Our target is an anti-sigma factor antagonist from Bdellovibrionales, or possibly one domain of it: MTKNIGIKIEDNGKAKVVSIEGLLDAPMASAVHERLYDVLEGDTSTLIFNLENLEYISSAGLRVLLYSAQKMQAKKGKTALCKLPKNVQRVLDISGLNTVFTIYPDVSEAIAAMA

We start from this antibody Fv: VH: EVQLVESGGGLVQPGGSLRLSCATSGYTNDFYAIHWVRQAPGKGLEWVASIEVVRGITNYNQRFKGRFTISLDKSKRTAYLQMNSLRAEDTAVYYCASMLFGPLLYWGQGTLVTVSS VL: DIQMTQSPSSLSASVGDRVTITCRASQSPSSYGLIVVHWYQQKPGKAPKVLISYTTILESGVPSRFSGSGSGTDFTLTISSLQPEDFATYYCQHDYDDIATFGQGTKVEIK

Modelled complex:
């Protein structure tokens, strides 16, 4: 079992697939940061967020996703979002962040495109 | 809630030394960094140094490396800025601030350092 | 190293005016990767506070008249209808790991 019910991290070669479900609010964003600290500072080259079961995202949630993308890019890695629910996609569009993230329909397509 | 409180400012003569403290509270884990940012009277913000709490990794603005040293006492949750060989141009308000998810979200109220004869 | 250059250094405007402040990074994205900026407001005698993070994210409690935009090396803070409480100095800031780089600041004065 993962440390947090709403966060699951799976290895896929050099990729990490992070599934976040429920509320990505300030407490959950802090938990994501803690769980990903070593991943972001280590040699992982590809980070994929599976957001299929995400119900809500706050500004803190957006910040931790963007922070993760920035850290990955600084070490020449890649980050993607997958399976965005309509309400989450709407938040990205309203905030103007839909152009910052690479978005794929599912995890398999992201892995294929980013490998 | 997260709070940062600076102390240790005051009047010091040119060539002197001073140690500033930044006491932190309200953090639930160690995954953040503490920064010193200064502001001379009427001037802009100038980043001085940072220290990562988890690993103790430090970074310095090249202008201050060799004269200023940042450190951390993790048990007291307090960061320090040791300032040596002080000059009149080091007169400023010194803020501590903490980085969480990129921006410096939490700031102290600042402590004034005056370097004057 | 990336340097941040703000423009203008100061401005005077009336209540209700649209105000635009720009910030330019010294390097292109192709040589440094993704560049994002944070925007801070500082009132006299007070510590700075974050208005906008990661170029476009409005912080909690910040009025919707504030907005951020930009990409590449060029970034903009906009105040759609200036209010008396917006009299302050504004800073853009880029971070790289635990290194912060501030622009020179833009002082907004209300006529």
């Amino acid at each position: 079992m993962t440390k947090n019910i709403g966060i699951k991290i799976e290895d896929n070669g050099k990729a990490k697939v992070v599934s976040i479900e429920g509320l990505l609010d300030a407490p959950m964003a802090s938990a994501v940061h803690e769980r990903l600290y070593d991943v972001l500072e280590g040699d992982t080259s590809t980070l994929i967020f599976n957001l299929e079961n995400l119900e809500y995202i706050s500004s803190a949630g957006l910040r931790v996703l963007l922070y993760s993308a920035q850290k990955m890019q600084a070490k020449k890695g890649k980050t993607a979002l997958c399976k965005l629910p309509k309400n989450v996609q709407r938040v990205l569009d309203i905030s103007g962040l839909n152009t910052v993230f690479t978005i794929y329909p599912d995890v398999s397509e992201a892995i294929a495109a980013m490998a | 809630e997260v709070q940062l409180v600076e102390s240790g400012g005051g009047l010091v003569q040119p060539g002197g030394s001073l140690r500033l403290s930044c006491a932190t509270s309200g953090y639930t884990n160690d995954f953040y960094a503490i920064h010193w940012v200064r502001q001379a009277p009427g001037k802009g913000l100038e980043w001085v140094a940072s220290i990562e709490v988890v690993r103790g990794i430090t970074n310095y603005n090249q202008r201050f490396k060799g004269r200023f040293t940042i450190s951390l006492d993790k048990s007291k949750r307090t960061a320090y800025l040791q300032m040596n060989s002080l000059r009149a141009e080091d007169t400023a308000v010194y803020y501590c601030a903490s980085m969480l998810f990129g921006p410096l979200l939490y700031w102290g109220q600042g402590t004034l350092v005056t370097v004057s004869s | 190293d990336i340097q941040m250059t703000q423009s203008p250094s100061s401005l005077s405007a009336s209540v209700g005016d649209r105000v635009t402040i720009t910030c330019r990074a010294s390097q292109s994205p192709s040589s440094y990767g993704l560049i994002v900026v944070h925007w801070y407001q500082q009132k006299p005698g007070k510590a700075p506070k974050v208005l906008i993070s990661y170029t476009t994210i409005l912080e909690s409690g910040v009025p919707s008249r504030f907005s951020g935009s930009g990409s590449g090396t060029d970034f903009t803070l906009t105040i759609s209808s200036l209010q008396p409480e917006d009299f302050a100095t504004y800073y853009c800031q880029h971070d790289y790991d635990d290194i912060a780089t501030f622009g020179q600041g833009t002082k907004v004065e209300i006529k």

The site is a group of helices. All the structures and outcomes here come from computation, not from experiment. Binder residues carry HC or LC, for heavy or light chain, and are numbered sequentially along each chain; residues without a prefix are the target's.

On one side, HC F31, HC E52, HC V54 and HC R55 surround Y37. In the middle, HC F101 lies against A29, H33, R63 and V64, while LC E59 forms a salt bridge with R63. LC Y54 and LC I57 cover the surface around L66, and CDR-L1 reaches Q73. Each variant is made from, and compared with, the best design so far, our working design.

We begin with Y to N at LC position 32, which is predicted to be helpful. The tyrosine has no lasting contact, and the asparagine only grazes Q73, so the benefit may be indirect. HC F101 gains a backbone hydrogen bond to R63 and packing with Y67, and LC L34 meets A69. Meanwhile, HC N29 loses its hydrogen bond to S30, and LC D97 its salt bridge to K71. We carry LC N32 forward.

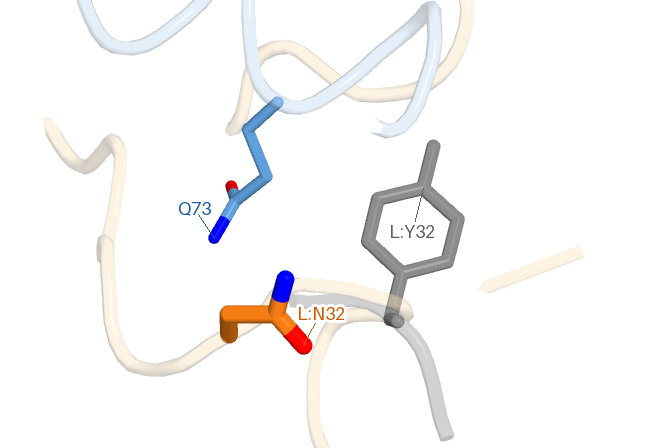
Y to N at LC position 32, with the old side chain gray, the new one orange and the target's Q73 blue. Here and below, any dashes link polar atoms that lie close in one sampled model; the discussion ignores those that don't recur across predictions.

With F to Y at HC position 31, the modelled interface deteriorates sharply. Both rings rest against E34 and Y37, and the variant even adds a salt bridge from LC D98 to K71. The extra hydroxyl may be costly to bury, but the contacts do not explain the result.

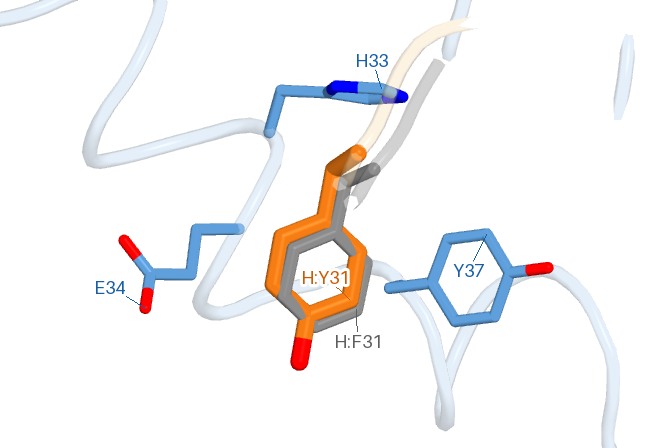
F to Y at HC position 31, beside H33, E34 and Y37.

In CDR-H3, F to L at HC position 101 is predicted to be very harmful. In the working design, the ring touches A29, S30, H33, R63, V64 and Y67. With leucine, the antibody cannot be placed reliably, which suggests that hydrophobicity alone cannot replace a broad, flat ring.

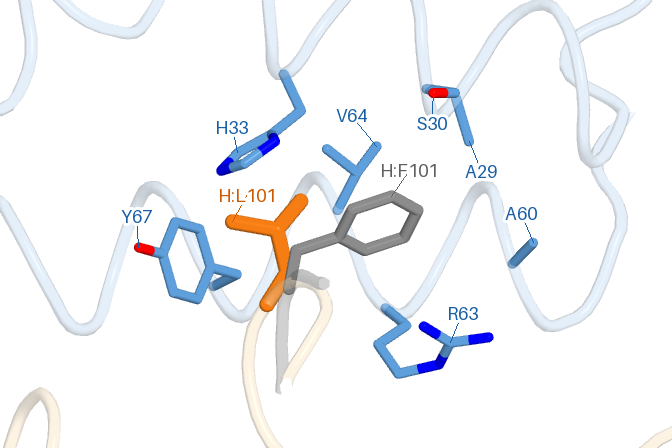
F to L at HC position 101, overlaid on the earlier pose near H33, R63, V64 and Y67.

F to A at HC position 101 also underperforms badly in silico. The antibody sits differently, and the alanine merely brushes L62, V91 and L97. A methyl group is presumably too small to span the helices as the ring does.

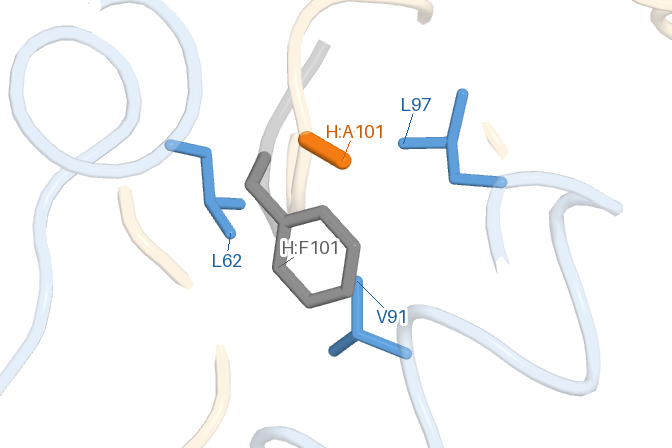
F to A at HC position 101, with L62, V91 and L97.

In CDR-L2, I to R at LC position 57 is predicted to destabilize the complex severely. Isoleucine nestles against S59, L62, L66 and L97, whereas arginine hydrogen-bonds to the backbone of S95 in a different binding arrangement. A long, charged side chain seems a poor match for this leucine-rich patch.

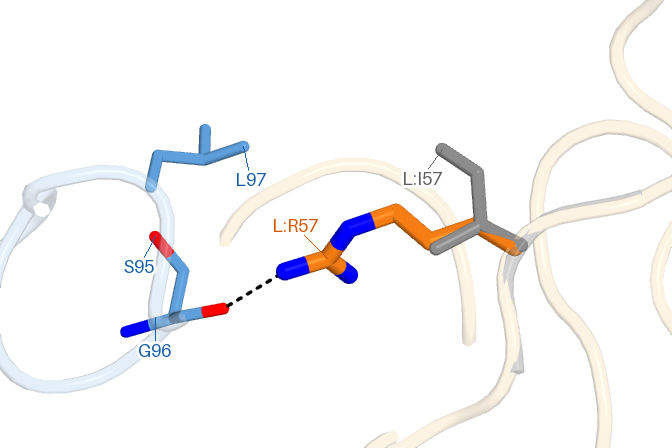
I to R at LC position 57, near S95, G96 and L97.

Nearby, Y to R at LC position 54 is predicted to be strongly harmful. The tyrosine lies against R63, L66 and Y67 and hydrogen-bonds to Q70, while the arginine variant has no well-defined binding mode. Losing the ring and bringing a positive charge near R63 could both contribute.

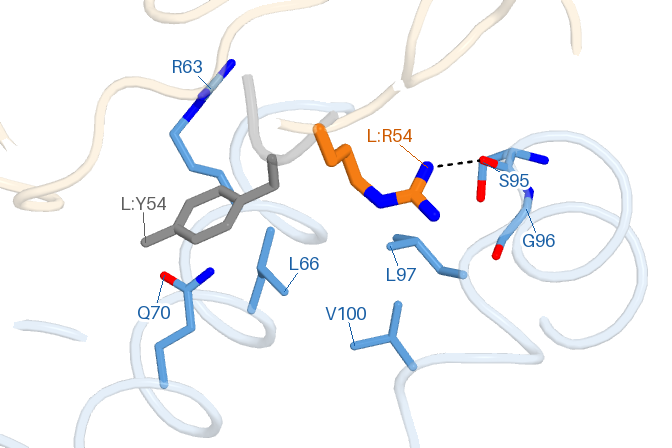
Y to R at LC position 54, with R63, L66 and Q70.

The opposite charge, Y to D at LC position 54, underperforms in silico by a wide margin too. Aspartate forms a salt bridge with R63 and a hydrogen bond to S59, but the antibody shifts. CDR-H1 gains contacts with S30 and H33, while HC E52 and HC R55 lose their hydrogen bonds to Y37. An attractive charge pair apparently cannot make up for the tyrosine's fit.

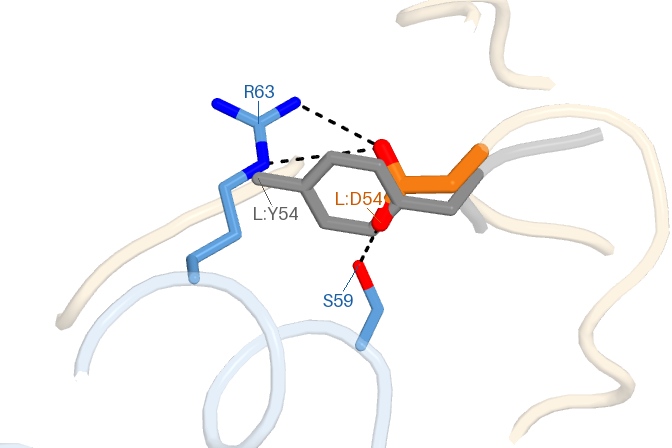
Y to D at LC position 54, beside S59 and R63.

In CDR-L1, S to M at LC position 31 is predicted to destabilize the complex greatly. Serine makes only glancing contact with Q73, yet with methionine the antibody's whole placement becomes uncertain. So slight an original contact does not account for this.

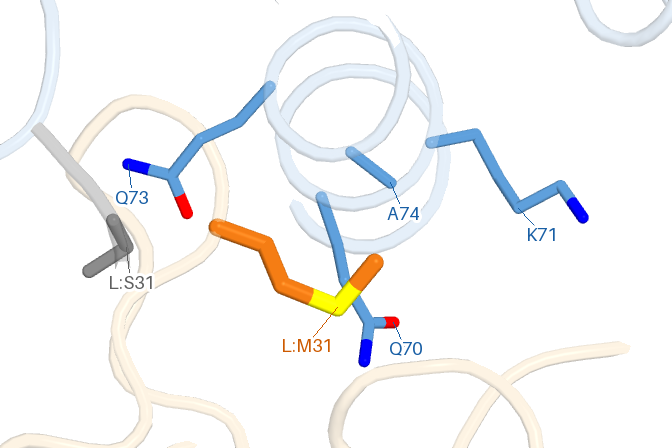
S to M at LC position 31, overlaid on the earlier pose near Q70, Q73 and A74.

Next door, N to W at LC position 32 makes the modelled interface deteriorate steeply. Asparagine just reaches Q73, and tryptophan leaves no dependable arrangement to inspect. Since asparagine also beats tyrosine, this loop position may disfavor large rings.

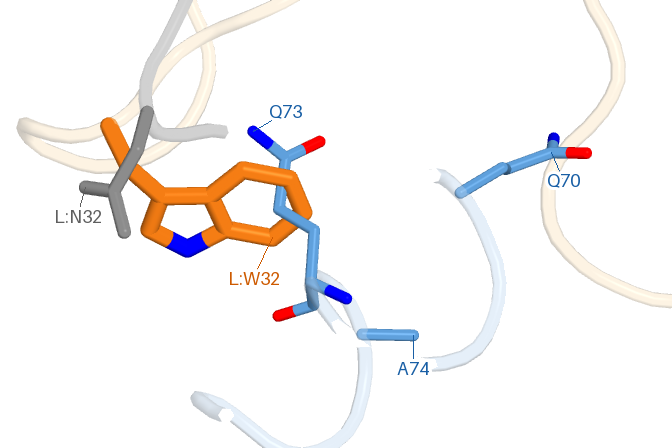
N to W at LC position 32, overlaid on the earlier pose beside Q70, Q73 and A74.

N to F at HC position 29 is predicted to be highly harmful. The asparagine rests against E34, and the variant finds no convincing position on the target. A bulky nonpolar ring may be ill suited to this polar spot.

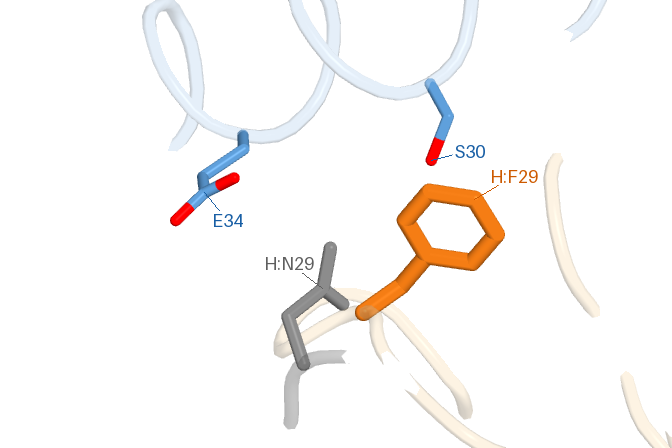
N to F at HC position 29, overlaid on the earlier pose with S30 and E34.

The variant with I to S at LC position 57 underperforms heavily in silico. Isoleucine's contacts with L62, L66 and L97 give way to an uncertain binding mode. Together with the arginine result, this suggests that the patch needs nonpolar bulk.

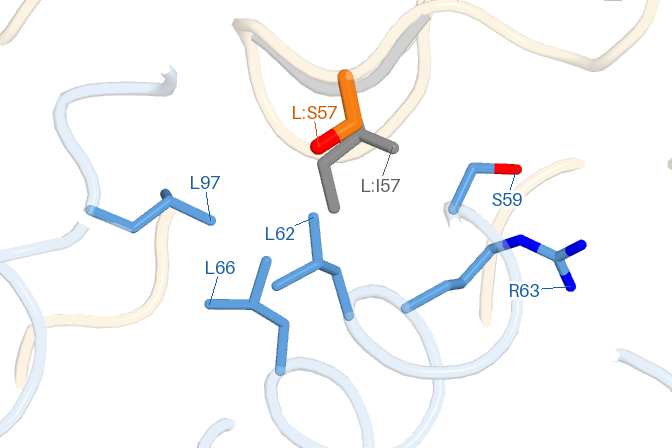
I to S at LC position 57, overlaid on the earlier pose near L62, L66 and L97.

With F to Q at HC position 101, the modelled interface deteriorates drastically. The antibody takes up another position, with glutamine against L62 and V91 instead of the surface around H33 and V64. As with leucine and alanine, the missing ring is a likely cause.

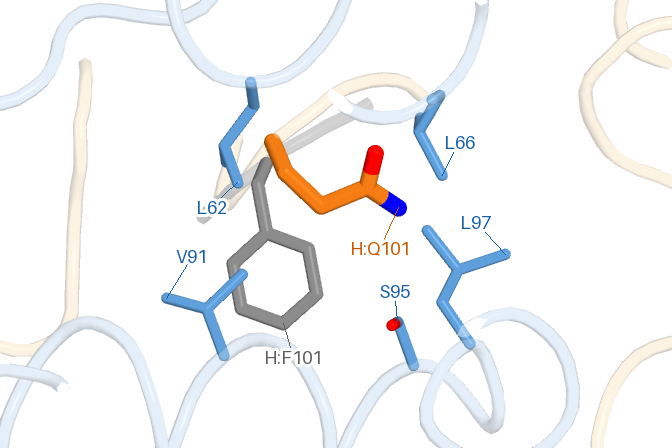
F to Q at HC position 101, with L62, V91 and L97.

Back in CDR-L1, G to W at LC position 33 is predicted to destabilize the complex severely. Glycine only skims Q73, and with tryptophan no reliable placement emerges. The loop may depend on glycine's flexibility or lack room for so large a side chain.

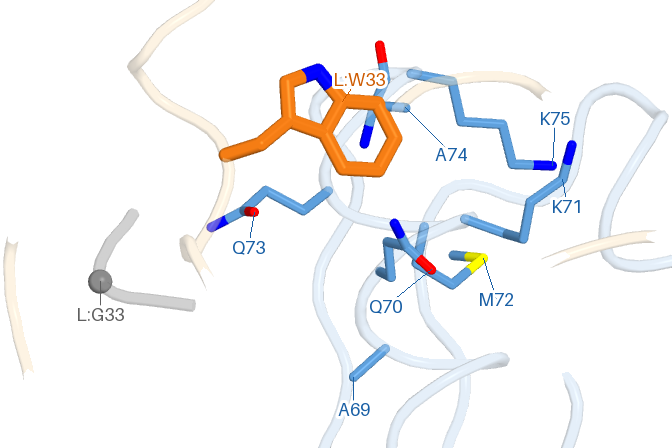
G to W at LC position 33, overlaid on the earlier pose near Q70, Q73 and A74.

The substitution of Y to W at LC position 54 is predicted to be very harmful. Tryptophan meets S59, L62 and L97 in a rearranged complex, without the hydrogen bond to Q70. Aromatic character seems insufficient here; tyrosine's size and hydroxyl may both matter.

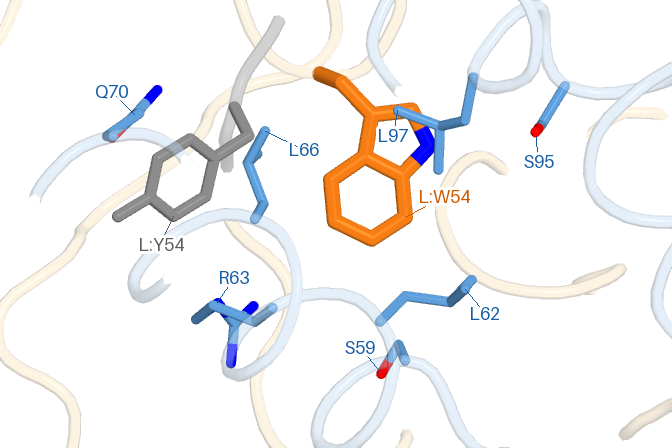
Y to W at LC position 54, with S59, L62, R63, Q70 and L97.

The variant with S to Y at LC position 31 outperforms the working design in silico. Where serine hardly reaches Q73, tyrosine lies against Q70, Q73 and A74. Given the methionine result, size alone is an unlikely explanation; a rigid ring with a polar tip may suit these glutamines better than a flexible nonpolar chain. We keep LC Y31.

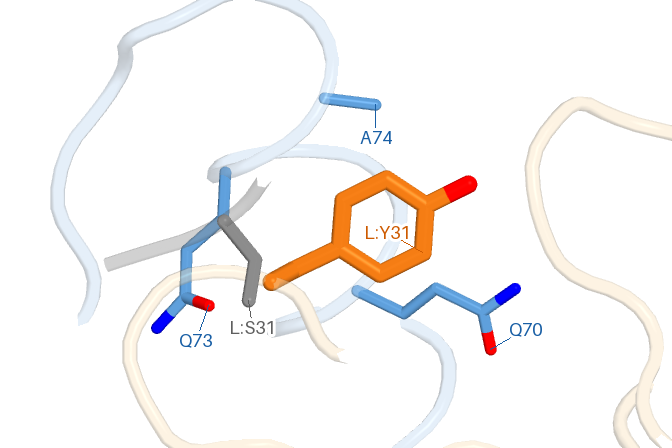
S to Y at LC position 31, beside Q70, Q73 and A74.

The best design overall combines Y to N at LC position 32 with S to Y at LC position 31. It far outperforms the starting antibody in silico, and its interface is predicted with confidence. Its sequence is: VH: EVQLVESGGGLVQPGGSLRLSCATSGYTNDFYAIHWVRQAPGKGLEWVASIEVVRGITNYNQRFKGRFTISLDKSKRTAYLQMNSLRAEDTAVYYCASMLFGPLLYWGQGTLVTVSS VL: DIQMTQSPSSLSASVGDRVTITCRASQSPSYNGLIVVHWYQQKPGKAPKVLISYTTILESGVPSRFSGSGSGTDFTLTISSLQPEDFATYYCQHDYDDIATFGQGTKVEIK

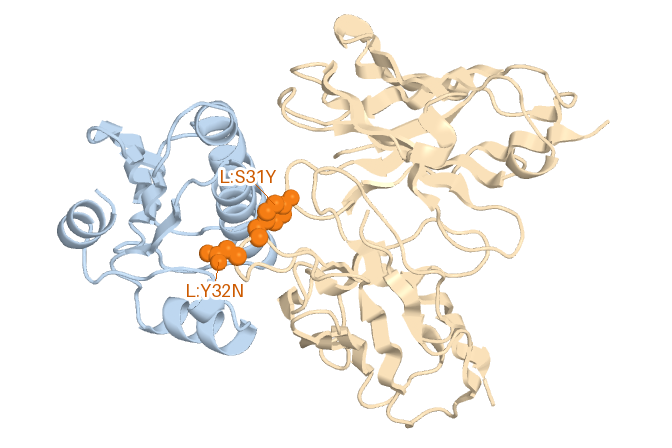
The whole final complex, with the target pale blue, the binder pale orange, and LC Y31 and LC N32 as orange spheres.

So what does this target want from a binder? At the center, the predictions favor phenylalanine at HC position 101, spanning the helices from H33 to V64 and Y67. They favor tyrosine at LC position 54, against R63 and L66 and hydrogen-bonded to Q70, and a nonpolar isoleucine at LC position 57, on L62, L66 and L97. On one flank, they prefer phenylalanine to tyrosine at HC position 31, beside E34 and Y37. On the other, they favor tyrosine at LC position 31, followed by the smaller asparagine and glycine. The salt bridges from HC R55 to E41 and from LC E59 to R63 persist, though no variant changes those residues.

The predictions argue against replacing the central side chains with smaller or charged ones, even for a new salt bridge. They also disfavor tryptophan at LC positions 32, 33 and 54, methionine at LC position 31 and phenylalanine at HC position 29. The modelled gains come from keeping the central residues and adjusting the edge, where CDR-L1 meets Q70, Q73 and A74.